User: Which surface of the DUF4258 domain-containing protein does this 66-residue minibinder cover?

Target: MKSFKYPKNSQDIVWTKNAKEKMRFYNLSESRLKKILFNPERKEKGIALGTIAVMQTTGSPKHPTEIWLMYQEINNKKKIIAVWRYPGKSPIPFDWGQTPETDLRKAA

Starting binder: MTKEELDEYLEKNGLPALSKVFGSELAYRTALAIKNTYPGKEAIAQLRRFYDDMKAAVKAAEEDAQ

Advisor: It covers a largely nonpolar patch around the target's Ile47, Trp68, Trp84 and Tyr86, extending to Trp96 and the charged Lys22, Glu44 and Lys79. The binder's third and fourth helices do most of the covering. All structures and binding changes here come from computer prediction, not laboratory measurement.

User: What does the binder change p.Thr37Asp do in helix 3?

Advisor: Predicted binding stays about the same. Threonine rests against the target's Pro87, whereas aspartate hydrogen-bonds to neighboring Tyr86, apparently an even trade. The starting design is kept.

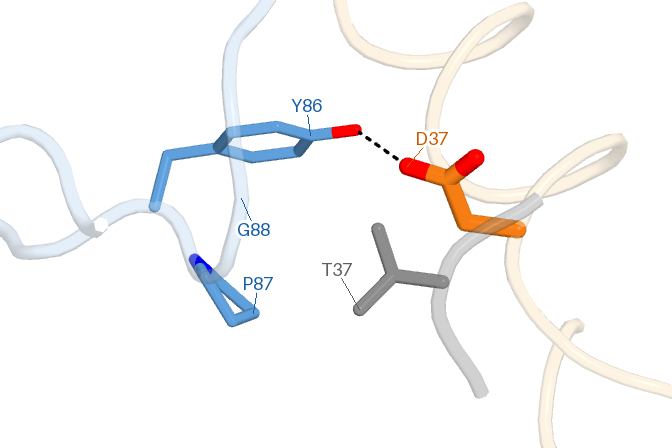
The p.Thr37Asp change, with the old side chain gray, the new one orange, and target Tyr86, Pro87 and Gly88 blue. Each close-up shows one of several predicted models, with close polar atoms joined by dashes; the description keeps to bonds found in a majority of the models.

User: How about p.Glu25Asp in helix 3 with p.Arg49Glu in helix 4?

Advisor: The pair is predicted to bind about as tightly as the start and is not adopted. Position 25 goes from grazing target Phe94 to grazing Trp96. Position 49 stays against target Phe25, and its reversed charge adds a salt bridge to target Lys22, without evident benefit.

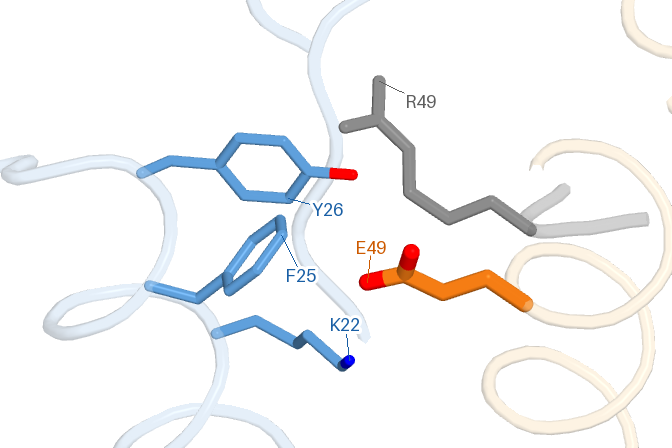
The p.Arg49Glu change beside target Lys22, Phe25 and Tyr26.

User: And p.Ala56Leu in helix 4?

Advisor: Modelled binding is essentially unchanged, so alanine stays. It only brushes target Asn18, and the larger leucine merely brushes Asn18 and Lys22, suggesting there is no pocket to fill.

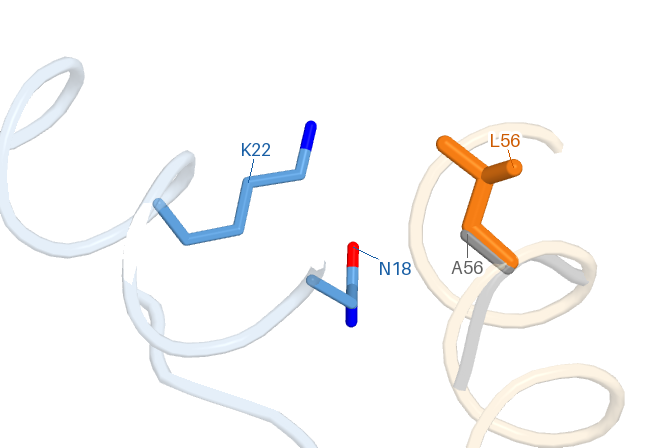
The p.Ala56Leu change near target Asn18 and Lys22.

User: What follows from p.Lys3Arg in helix 1 and p.Asp64Glu in helix 4?

Advisor: Predicted binding holds level, and neither is kept. Position 3 has no lasting target contact either way. Glu64 preserves the salt bridge to target Lys79 but leaves Ile74. The binder also shifts, losing some packing against target Phe94 and Trp96.

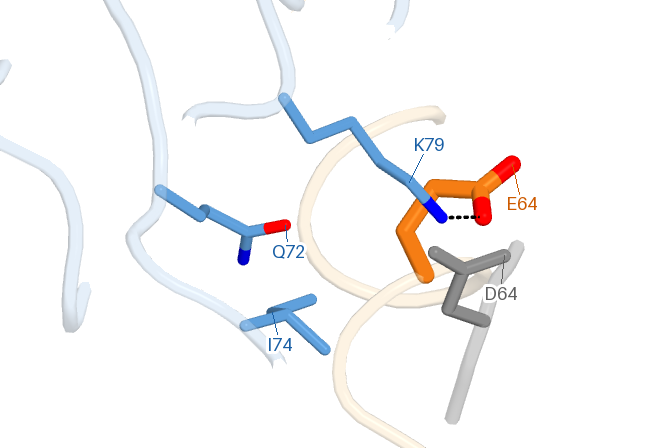
The p.Asp64Glu change with target Gln72, Ile74 and Lys79.

User: What about p.Thr37Phe with p.Val58Met, in helices 3 and 4?

Advisor: This step makes no real difference to computed binding, so the start stands. Phenylalanine lies against target Pro87 as threonine does, while methionine only skims target Ala48, where valine packs. The extra bulk finds no new partner.

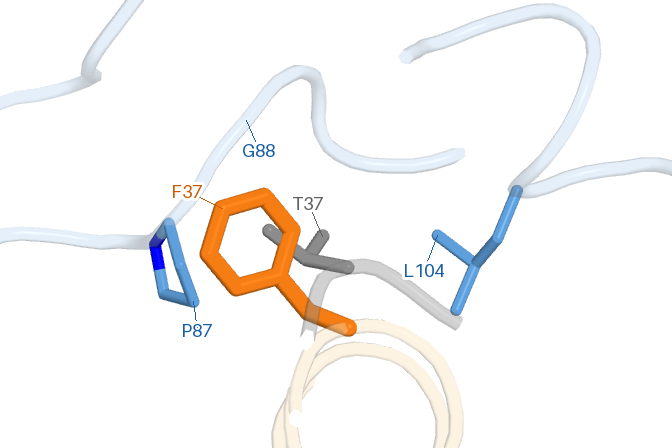
The p.Thr37Phe change with target Pro87, Gly88 and Leu104.

User: Suppose p.Arg29Asp in helix 3 accompanies p.Asp64Glu?

Advisor: Binding is expected to be similar, and both are set aside. Arg29's salt bridge to target Glu44 gives way to an acid near an acid, though a new hydrogen bond to target Trp96 may compensate. Glu64 still pairs with target Lys79 and also reaches Ile81.

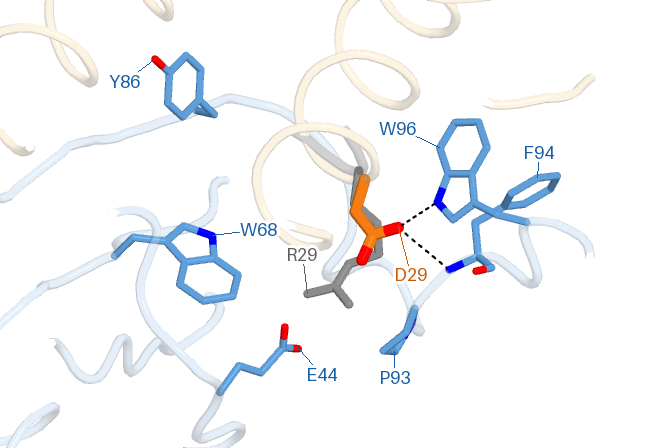
The p.Arg29Asp change among target Glu44, Pro93, Phe94 and Trp96.

User: What do p.Thr30Phe and p.Thr37Asn do, both in helix 3?

Advisor: They leave predicted binding about where it is and are not retained. Thr30 meets target Tyr86, and phenylalanine adds Trp68 and Trp84. However, Asn37 gives up target Pro87, and binder Leu26 loses target Trp84, so gains and losses may cancel.

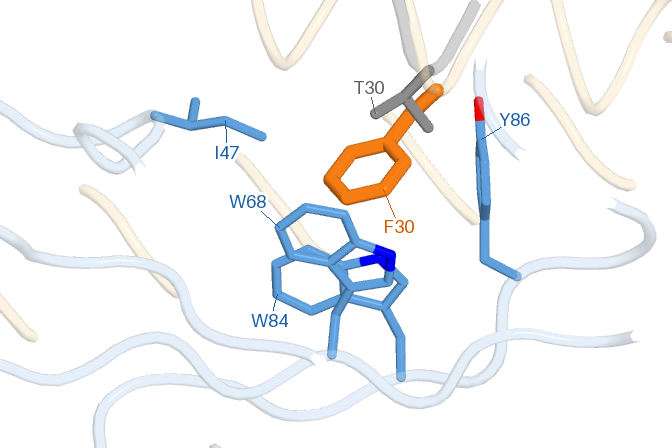
The p.Thr30Phe change amid target Ile47, Trp68, Trp84 and Tyr86.

User: And p.Thr30Leu alone?

Advisor: It is predicted to bind much more tightly and becomes the best design so far. Position 30 switches from target Tyr86 to Trp68. Binder Arg29 leaves target Phe94, settles against Pro91 and Pro93, and hydrogen-bonds to the Pro91 backbone. Leucine plausibly suits this aromatic surface better than small, polar threonine. Shape probably matters too, since the phenylalanine variant shows no gain, although its second change clouds the comparison.

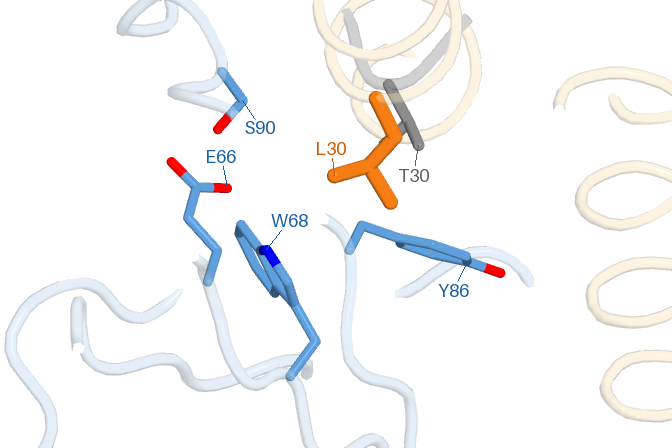
The p.Thr30Leu change with target Glu66, Trp68, Tyr86 and Ser90.

User: On that design, what do p.Tyr28Asn and p.Arg29Phe do in helix 3?

Advisor: The variant is predicted to bind far more weakly and is dropped. Tyr28 lies against target Trp96, which asparagine hardly reaches. Phe29 keeps contact with that tryptophan but loses arginine's salt bridge to target Glu44 and its hold on Pro91 and Pro93. Either change could be responsible.

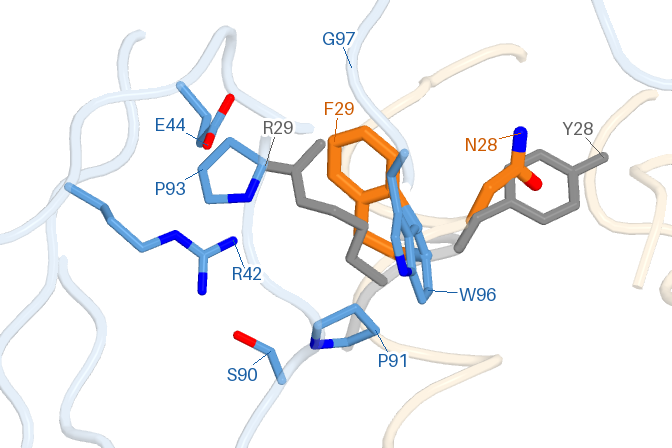
The p.Tyr28Asn and p.Arg29Phe changes near target Glu44, Pro91, Pro93 and Trp96.

User: What about p.Ala17Ser in a loop, together with p.Leu30Thr?

Advisor: This pair is predicted to bind much more weakly, so neither stays. Position 17 makes no stable target contact in either form. Thr30 loses target Trp68 and only grazes Trp84 and Tyr86. Because this undoes the leucine change already seen alone, position 30 is the likely cause.

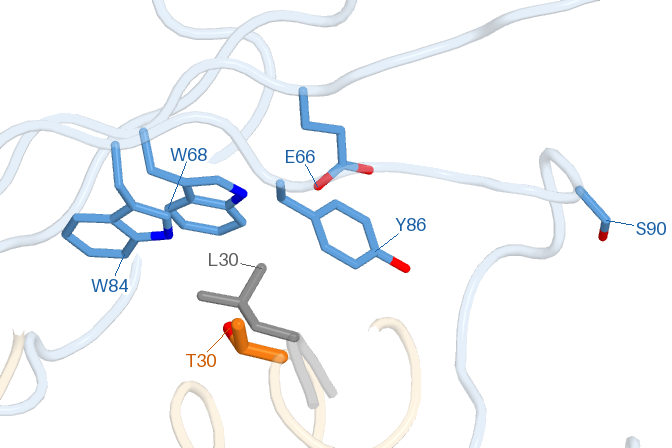
The p.Leu30Thr change beside target Trp68, Trp84 and Tyr86.

User: How do p.Leu26Ala and p.Arg29Asp fare in helix 3?

Advisor: The design is predicted to bind far more weakly, and both are discarded. Ala26 retains target Trp68 and gains a backbone hydrogen bond with Glu44, but loses Ile47. Asp29 pairs with target Arg42, yet sits near the like-charged Glu44 and abandons Pro91 and Pro93. Aspartate is tolerated in the earlier step, so the cost may come from shortening Leu26, or from arginine mattering more once Leu30 is present.

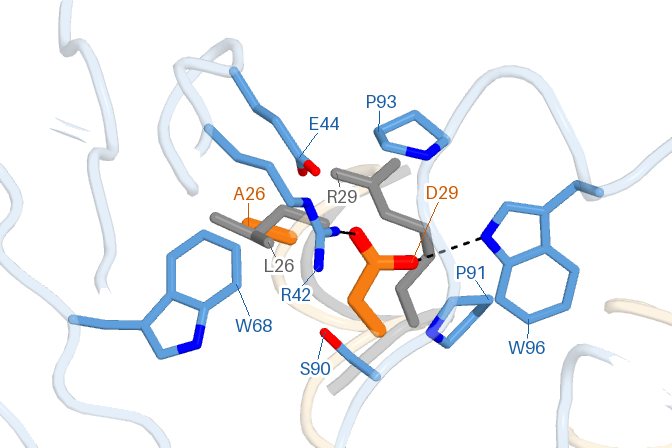
The p.Leu26Ala and p.Arg29Asp changes with target Arg42, Glu44, Trp68 and Trp96.

User: What of p.Thr2Ser, in the opening loop, with p.Glu25Asp?

Advisor: The combination is predicted to bind more tightly, and both join Leu30 in the best design so far. Thr2 skims target Trp96 and Gly97, and serine only Trp96. Asp25 brushes target Pro93 and Trp96, whereas glutamate has no consistent partner. These faint contacts do not explain the gain.

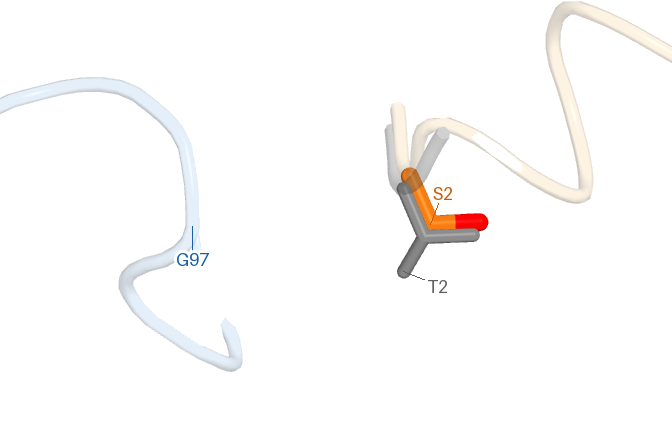
The p.Thr2Ser change near target Gly97.

User: And p.Asp25Lys with p.Leu26Phe, early in helix 3?

Advisor: That version is predicted to bind much more weakly and is not kept. Lys25 loses aspartate's light contacts. Phe26 retains target Ile47 and Trp68 and adds Ala53 and Trp84, so wider contact is no guarantee. The ring may fit awkwardly, or the charge reversal may be costly; this step cannot separate them.

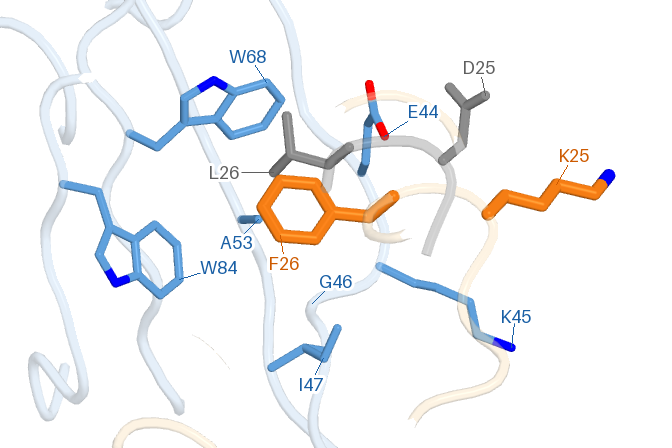
The p.Asp25Lys and p.Leu26Phe changes among target Ile47, Ala53, Trp68 and Trp84.

User: What happens with p.Tyr28Leu and p.Ala33Glu in the same helix?

Advisor: The binder is predicted to bind more weakly, so tyrosine and alanine remain. Leu28 still meets target Trp96, while position 33 moves from target Ser90 to Pro91. Binder Thr37 and Arg49 lose target Pro87 and Tyr26, respectively. Removing an aromatic partner for tryptophan or pressing a charge against the target's loop might each hurt.

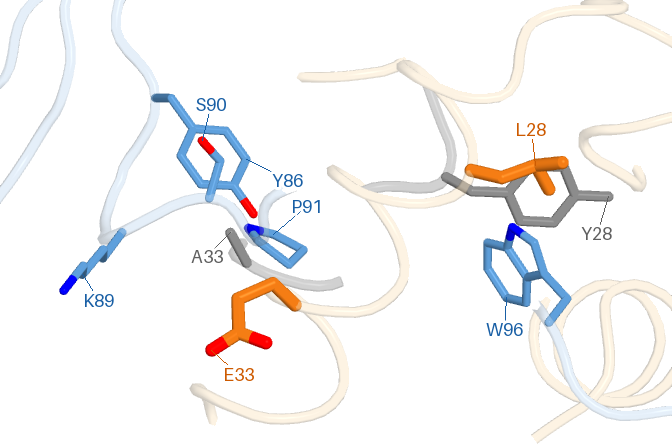
The p.Tyr28Leu and p.Ala33Glu changes with target Ser90, Pro91 and Trp96.

User: How about p.Gln46Met and p.Ala65Leu in helix 4?

Advisor: The result is predicted to bind more tightly, and both are carried forward. Neither original residue engages the target consistently. Met46 now lies against target Tyr86, a natural partner for its flexible, sulfur-containing side chain, while Leu65 grazes target Gln72. Binder Phe22 and Ala27 also pick up target Ile47, and binder Leu30 reaches target Trp84. Broader nonpolar packing may explain the gain, though neither change is isolated.

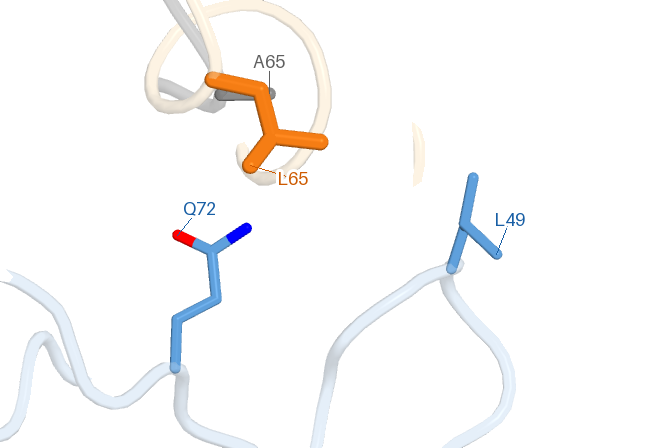
The p.Ala65Leu change near target Leu49 and Gln72.

User: What about p.Phe22Ile in helix 2 with p.Asp53Val in helix 4?

Advisor: This design is predicted to bind far more weakly and is set aside. Ile22 keeps phenylalanine's contact with target Ile47. Val53 rests on target Trp84 but cannot replace aspartate's salt bridge to Lys22 or its hydrogen bonds to Tyr26 and Tyr86. Losing that polar network is a plausible cause, though Ile22 may contribute.

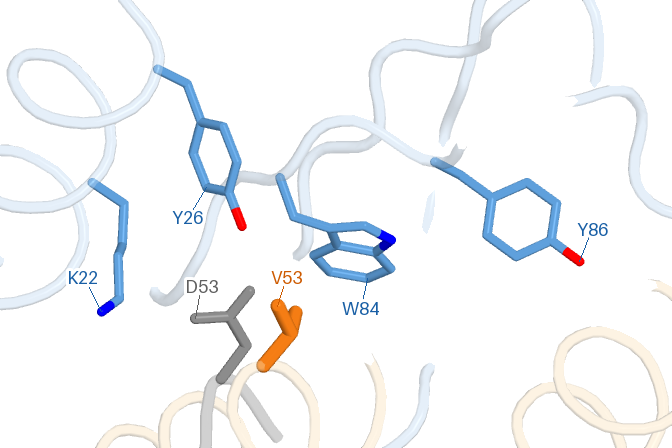
The p.Asp53Val change with target Lys22, Tyr26, Trp84 and Tyr86.

User: Which design is best overall?

Advisor: The one carrying p.Thr2Ser, p.Glu25Asp, p.Thr30Leu, p.Gln46Met and p.Ala65Leu. It is predicted to bind much more tightly than the start, with a confidently modelled interface.

Final binder: MSKEELDEYLEKNGLPALSKVFGSDLAYRLALAIKNTYPGKEAIAMLRRFYDDMKAAVKAAEEDLQ

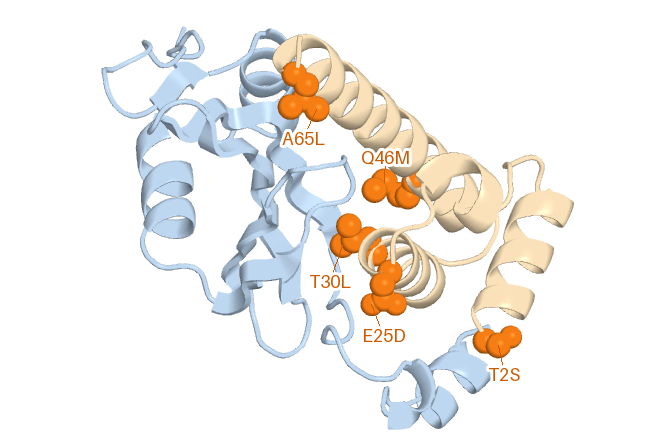
The final complex, with the target pale blue, the binder pale orange, and side chains that differ from the start as orange spheres.

User: So what does this target want from a binder?

Advisor: The predictions favor a nonpolar center, most clearly leucine at binder position 30 against target Trp68 and Trp84. Around it, binder Phe22, Leu26, Phe50 and Met54 cover target Ile47, binder Ile34 and Met46 meet target Tyr86, and binder Tyr28 and Leu32 hold target Trp96.

They also favor keeping charged anchors: binder Arg29 for target Glu44 and the Pro91 backbone, and binder Asp53 for target Lys22, Tyr26 and Tyr86. Either acid at binder position 64 can pair with target Lys79, while added bulk at binder positions 37, 56 and 58 brings no evident gain.

In the binder, the predictions argue against threonine at 30. With less certainty about each individual change, since they come in pairs, they also disfavor lysine at 25, alanine or phenylalanine at 26, glutamate at 33, and replacing Tyr28, Arg29 or Asp53 once Leu30 is in place.